# Editing a minibinder against a TetR family protein

The target is a TetR family transcriptional regulator C-terminal domain-containing protein from Actinomycetes. Its site is mostly helical, combining nonpolar and aromatic side chains with several charged residues and a glycine-rich loop.

Target sequence: MDFWHRVVEPALAEPPGVRRLRAVCANSVDYLETPLLPGGCLMTAALTEYDSRPGRVRDAVAEVWSRWQDQLRTDLTTAVNNGELPAEFDTDQALFEIVAAGLALNAAMQLQHDQAAAGRASRAIERALDQT

Starting 66-residue binder: MIDKEILKRARRLLKKYERGETVIEILESDDDIDDAEDAFFVLLFLPFFGEYDDEAIDRLFRRRRR

All structures and outcomes here are computed, not measured. Each design edits the baseline, the best binder so far.

## Design 1

Would Tyr17Phe/Leu27Glu hurt how this binder sticks to the target?

Prediction: Yes, badly, and no reliable complex emerges. Phenylalanine lacks the hydroxyl with which binder Tyr17 can hydrogen-bond to the backbone of target Gly39 and Gly40, while glutamate brings charge beside nonpolar target Val57. Either could be responsible.

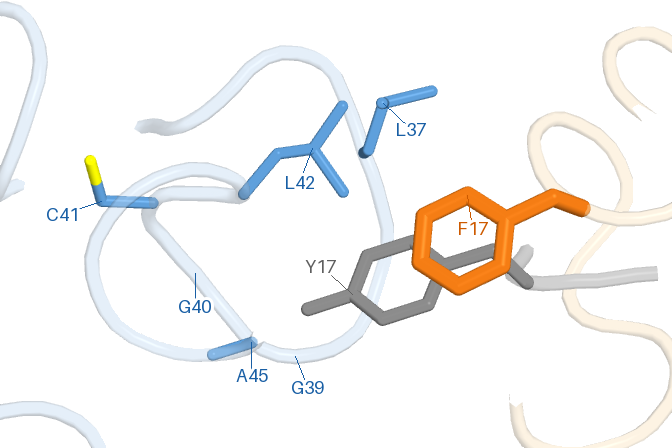
Tyr17Phe (old side chain gray, new orange) with target Gly39, Gly40 and Leu42 (blue). Each close-up shows one of several predicted models, with close polar atoms joined by dashes; the text goes by what most predictions agree on, which may be fewer bonds.

## Design 2

Does Leu27Ile/Arg63Tyr strengthen, weaken or preserve binding?

Prediction: Strengthens, by this estimate, and both edits enter the baseline. Isoleucine keeps leucine's contact with target Val57, while tyrosine gives up a salt bridge to target Asp59. These contacts do not explain the gain.

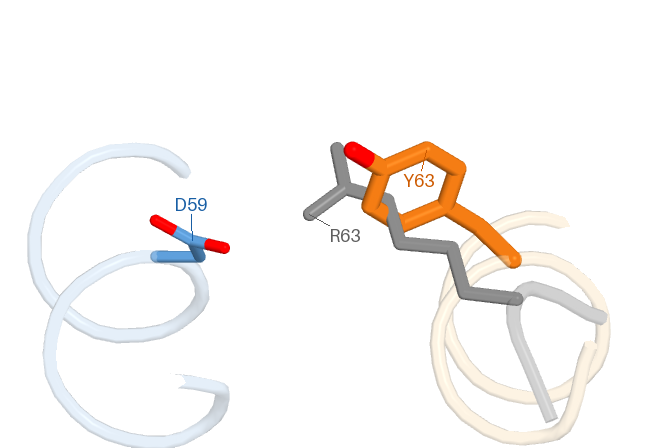
Arg63Tyr with target Asp59.

## Design 3

Does Tyr17Leu/Phe49Ala lose or gain affinity?

Prediction: It loses a great deal, and its placement becomes uncertain. Leucine cannot reproduce tyrosine's hydrogen bonds to the target loop, and alanine is probably too small to cover target Val64, Arg67, Trp68 and Gln71 as phenylalanine does.

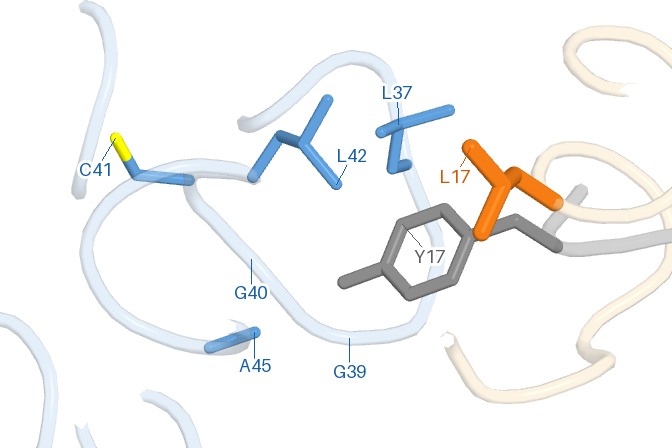
Tyr17Leu with target Leu37, Gly39 and Gly40.

## Design 4

True or false: Ile27Val/Leu44Val/Arg64Asp binds less tightly than the baseline.

Prediction: True, far less, with no dependable binding arrangement. Binder Leu44, on helix 3, rests against target Met43, Ala60, Val61 and Val64. Shortening it and binder Ile27 may loosen the nonpolar packing, though the charge reversal could also contribute.

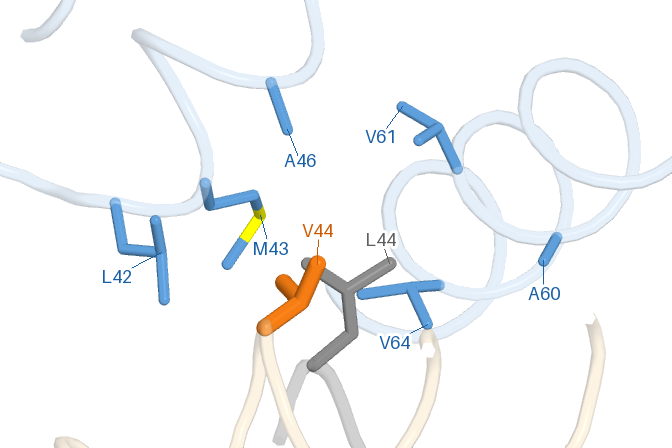
Leu44Val with target Met43, Val61 and Val64.

## Design 5

True or false: Glu18Tyr/Glu37Phe/Phe48Trp strengthens binding.

Prediction: False; binding gets much weaker. Binder position 18 still meets target Leu37, but positions 37 and 38 both lose salt bridges to target Arg56. The bulkier tryptophan keeps target Phe3 and Trp68 yet loses Met43 and Val64, suggesting a poorer fit.

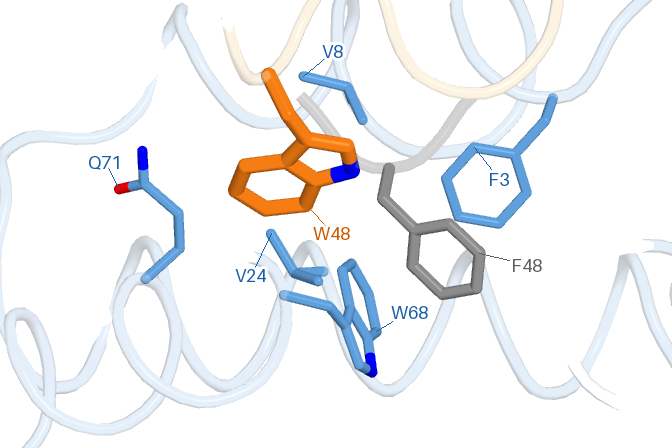
Phe48Trp with target Phe3 and Trp68, the old binder overlaid on the new pose.

## Design 6

Is Glu28Tyr/Phe49Ala/Arg65Ala expected to strengthen or weaken binding?

Prediction: Weaken it sharply, leaving the complex uncertain. Binder Glu28 and Arg65 have little or no target contact in the baseline, so removing the ring that lies against target Trp68 is the likeliest cause.

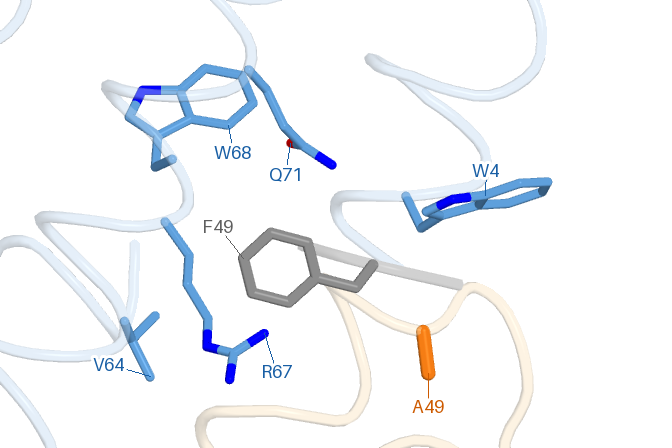
Phe49Ala with target Val64, Arg67 and Trp68.

## Design 7

Would Glu37Val/Phe40Trp/Arg59Asp hurt binding?

Prediction: Yes, severely; the binder finds no convincing position. The edits remove the salt-bridge partners of target Arg56 and Glu63, and tryptophan may fit poorly where phenylalanine meets target Leu42, Ala46 and Val57.

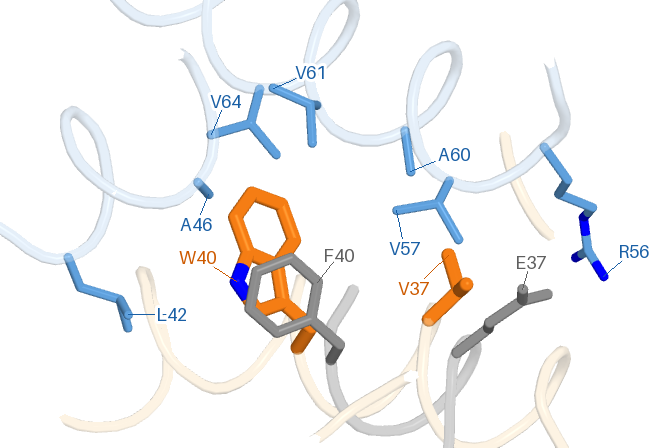
Phe40Trp/Glu37Val with target Leu42, Ala46, Arg56 and Val57.

## Design 8

What is the best estimate for Pro47Ser/Phe48His: stronger, weaker or preserved binding?

Prediction: Stronger, and both edits are kept. Serine retains the backbone hydrogen bond to target Trp4, and histidine retains contact with target Phe3, Met43, Val64 and Trp68. Binder Phe49 gains a backbone hydrogen bond to target Trp4, perhaps because the end of helix 3 settles differently.

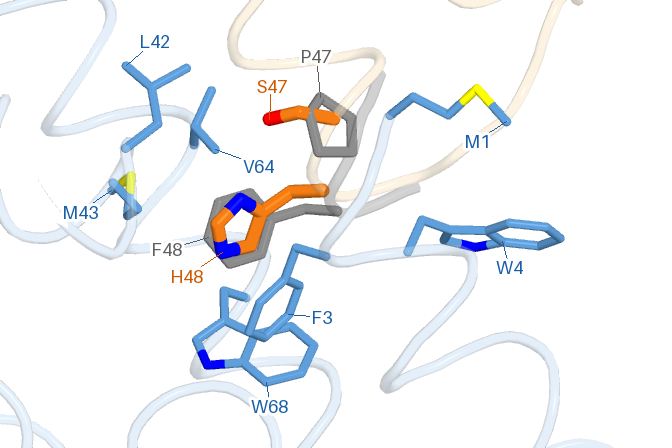
Pro47Ser/Phe48His with target Phe3, Trp4 and Trp68.

## Design 9

Does Tyr17Gly/Arg64Tyr lose or gain affinity?

Prediction: It loses heavily, with no trustworthy pose. Glycine removes the whole side chain that engages the target loop, which probably outweighs any relief from moving a positive charge away from target Arg56.

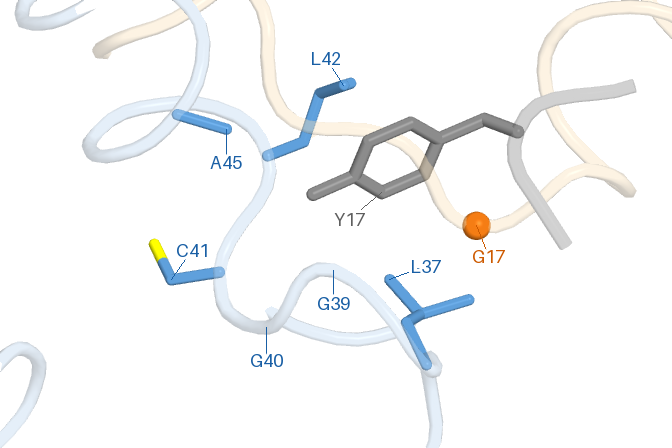
Tyr17Gly, overlaid on the earlier pose, with target Leu37, Gly39 and Gly40.

## Design 10

True or false: Ile27Tyr/Glu37Met/Leu44Ala binds less tightly than the baseline.

Prediction: True, by a wide margin, and the new contacts are uncertain. Alanine likely leaves a gap beside target Met43 and Val61, methionine cannot form the salt bridge to target Arg56, and tyrosine may crowd target Val57.

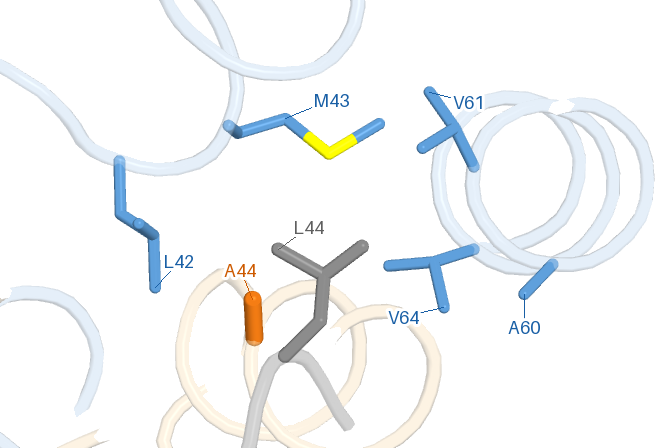
Leu44Ala, overlaid on the earlier pose, with target Met43 and Val61.

## Design 11

True or false: Ile27Leu/Gly50Ala strengthens binding.

Prediction: False; binding gets weaker. Leucine adds contact with target Tyr50, and alanine with target Trp4. However, binder Val23, Phe40 and His48 lose target Ala45, Leu42 and Trp68 respectively, so the local gains may come at the expense of the wider fit.

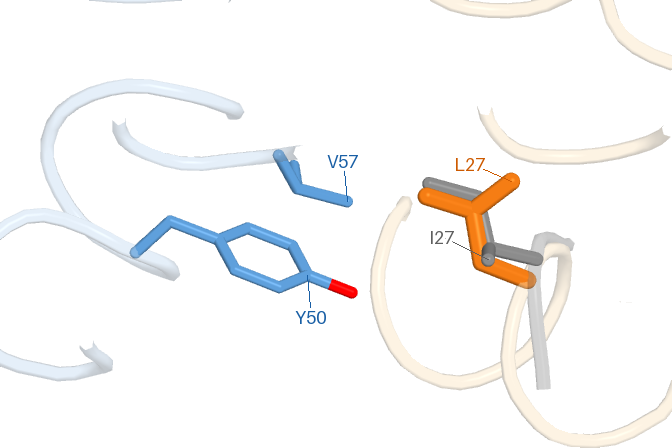
Ile27Leu with target Tyr50 and Val57.

## Design 12

Is Phe45Tyr/Phe49Trp expected to strengthen or weaken binding?

Prediction: Weaken it. Tyrosine only grazes target Arg67. Tryptophan hydrogen-bonds to target Gln71 but gives up packing against target Trp68 and the backbone hydrogen bond to target Trp4, apparently a poor exchange.

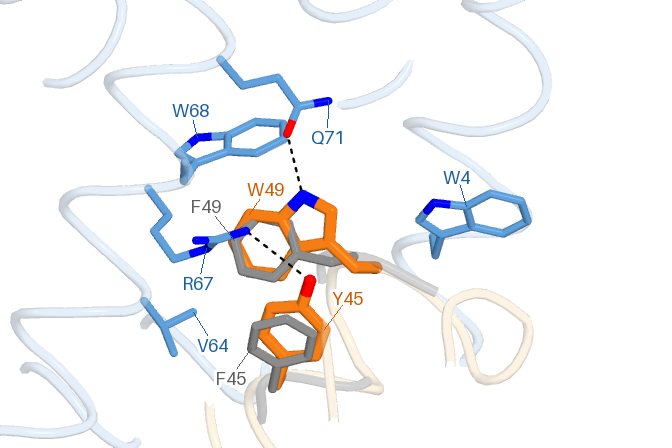
Phe45Tyr/Phe49Trp with target Trp4, Arg67 and Gln71.

## Design 13

Would Leu43Met/Phe49Trp hurt binding?

Prediction: Yes, it should. Methionine keeps leucine's contact with target Leu42, while binder position 49 loses target Val64, Gln71 and, again, the bond to Trp4. Two setbacks sharing tryptophan suggest it is too bulky here, though neither isolates it.

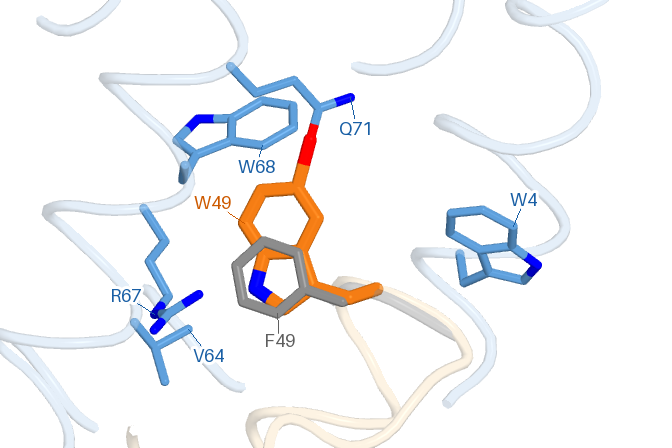
Phe49Trp with target Trp4, Val64 and Trp68.

## Design 14

Does Asp34Glu/Phe49Leu/Tyr52Ser strengthen, weaken or preserve binding?

Prediction: Strengthens, and all three edits join the baseline. Leucine keeps the backbone bond to target Trp4 and still covers target Val64, Arg67 and Trp68, so a ring seems unnecessary. Binder position 34 loses its salt bridge to target Arg56, and loop position 52 makes no lasting contact before or after. No single edit can take the credit.

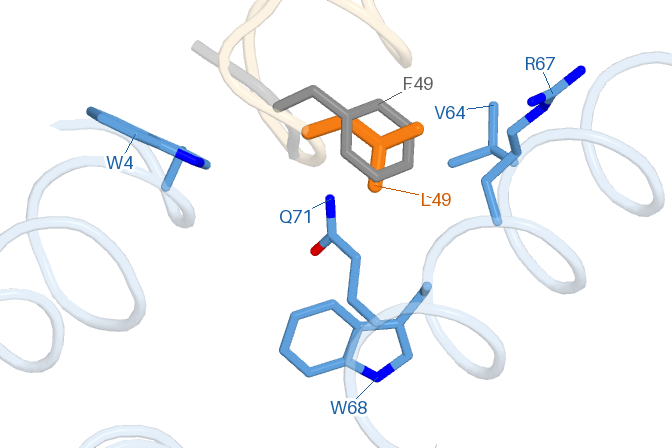
Phe49Leu with target Trp4, Val64, Arg67 and Trp68.

## Design 15

Does Asp38Glu/Phe45Val/Arg66His lose or gain affinity?

Prediction: Neither, so the baseline stands. Glutamate drops a salt bridge to target Arg56, valine sheds most of phenylalanine's packing, and histidine makes no steady contact. Binder Phe41 newly reaches target Glu63 and Val64, and binder Arg59 pairs with that glutamate, possibly compensating.

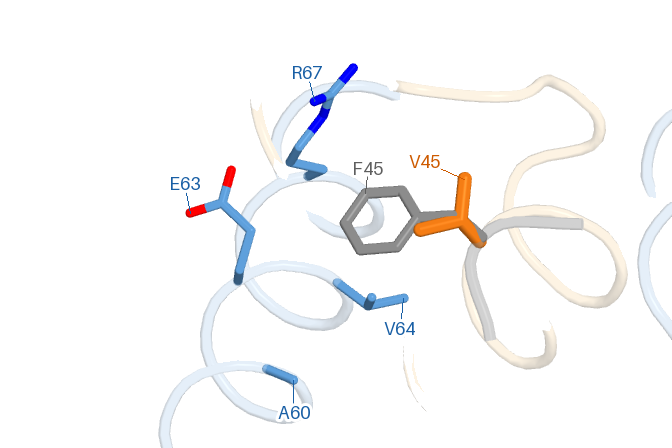
Phe45Val with target Glu63, Val64 and Arg67.

## Design 16

True or false: Arg9Lys/Ser47Asp binds less tightly than the baseline.

Prediction: False; binding is roughly equal, and neither edit is kept. Binder position 9 lies off the interface. Aspartate adds hydrogen bonds to the backbone of target Asp2 and Phe3, perhaps offset by the cost of shedding water from its charge.

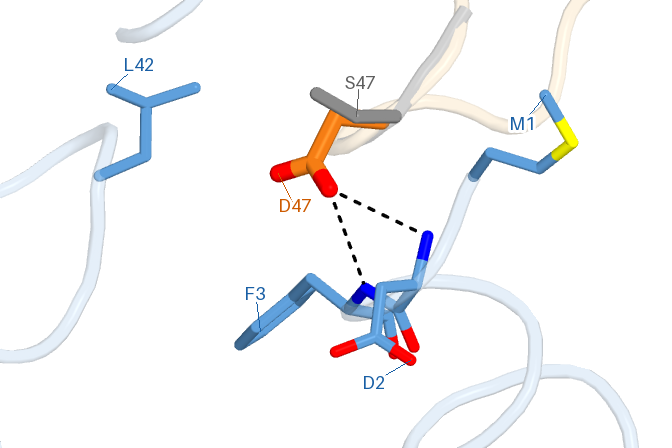
Ser47Asp with target Asp2 and Phe3.

## Design 17

True or false: Ile27Phe/Phe41Ser/Gly50Tyr strengthens binding.

Prediction: False; it becomes far weaker. Binder position 27 still touches target Val57, but the small serine loses target Ala60. Tyrosine in place of a flexible loop glycine may disturb neighboring binder residues 47 to 49, which lose interactions with target Asp2, Trp68 and Trp4.

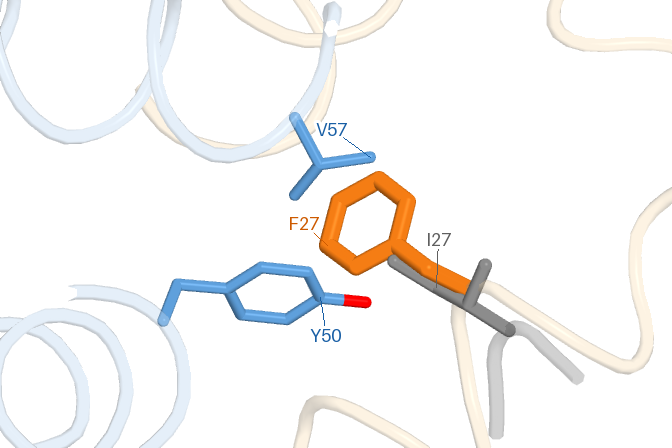
Ile27Phe with target Tyr50 and Val57.

## Design 18

Is Phe40Trp/Tyr63His expected to strengthen or weaken binding?

Prediction: Weaken it greatly, although histidine gains a hydrogen bond to target Asp59. Tryptophan loses target Ala46, and binder Ile27, Leu44 and Leu49 lose target Val57, Val64 and Trp68 respectively. The larger ring may shift the whole binding face.

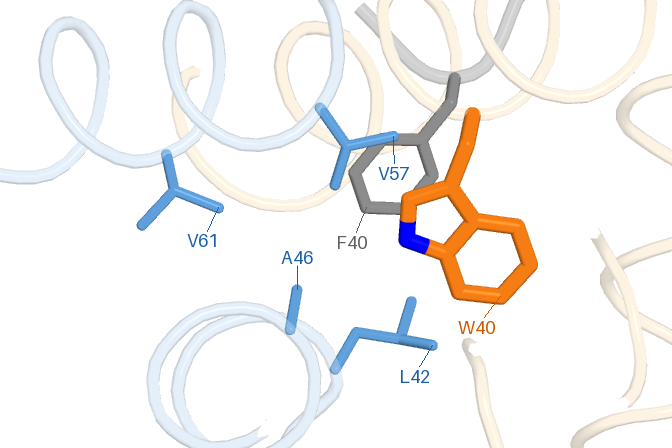
Phe40Trp with target Leu42, Ala46 and Val57.

## Design 19

Would Asp38Glu/Leu44Met/Phe45Tyr hurt binding?

Prediction: Yes, it is expected to. Methionine loses leucine's contact with target Leu42, and glutamate loses the salt bridge to target Arg56. Tyrosine's new hydrogen bond to target Arg67 apparently cannot make up the difference.

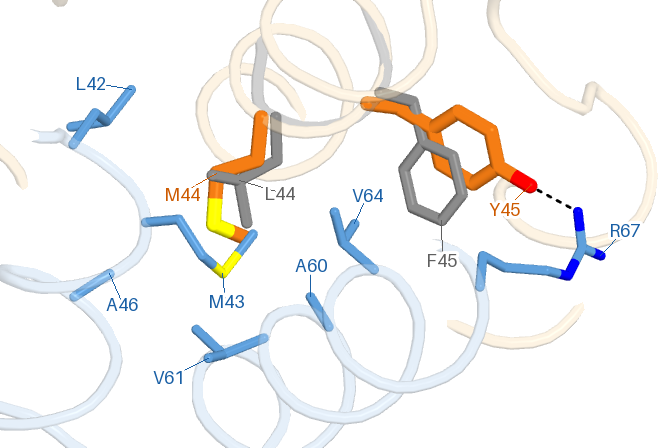
Leu44Met/Phe45Tyr with target Leu42, Val64 and Arg67.

## What does this target want from a binder?

Design 14 is the best overall and is predicted to bind far better than the start. It carries Leu27Ile/Asp34Glu/Pro47Ser/Phe48His/Phe49Leu/Tyr52Ser/Arg63Tyr.

Final sequence: MIDKEILKRARRLLKKYERGETVIEIIESDDDIEDAEDAFFVLLFLSHLGESDDEAIDRLFRYRRR

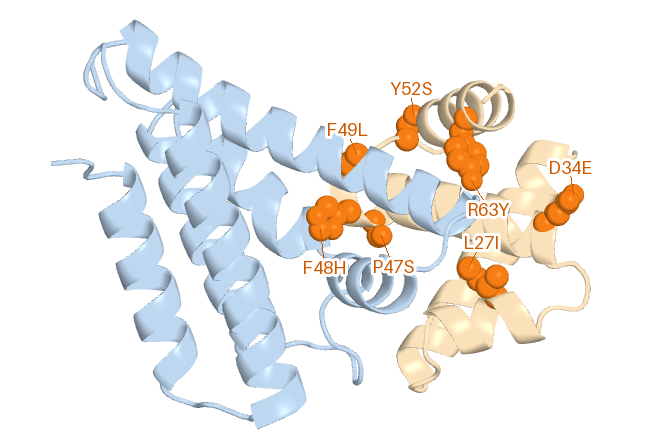
The final complex, target pale blue and binder pale orange, with side chains that differ from the start as orange spheres.

Because every design combines edits, preferences at single positions are inferences. The predictions favor binder Tyr17 for packing and hydrogen bonding at the target's glycine-rich loop, and binder Ile27, Phe40, Phe41 and Leu44 for covering the nonpolar surface around target Leu42, Val57 and Val61. Binder Val23 and Ile24, never edited, hold target Glu49 through their backbones.

They also favor an acidic partner for target Arg56, especially binder Glu37. Near target Trp4 and Trp68, the preferred binder has serine or aspartate at 47, histidine at 48, leucine at 49 and glycine at 50.

The predictions argue against replacing binder Tyr17, shrinking Leu44, cutting position 49 to alanine, or placing tryptophan at 40, 48 or 49. Closely fitting side chains appear to matter more than extra bulk or an added side-chain hydrogen bond.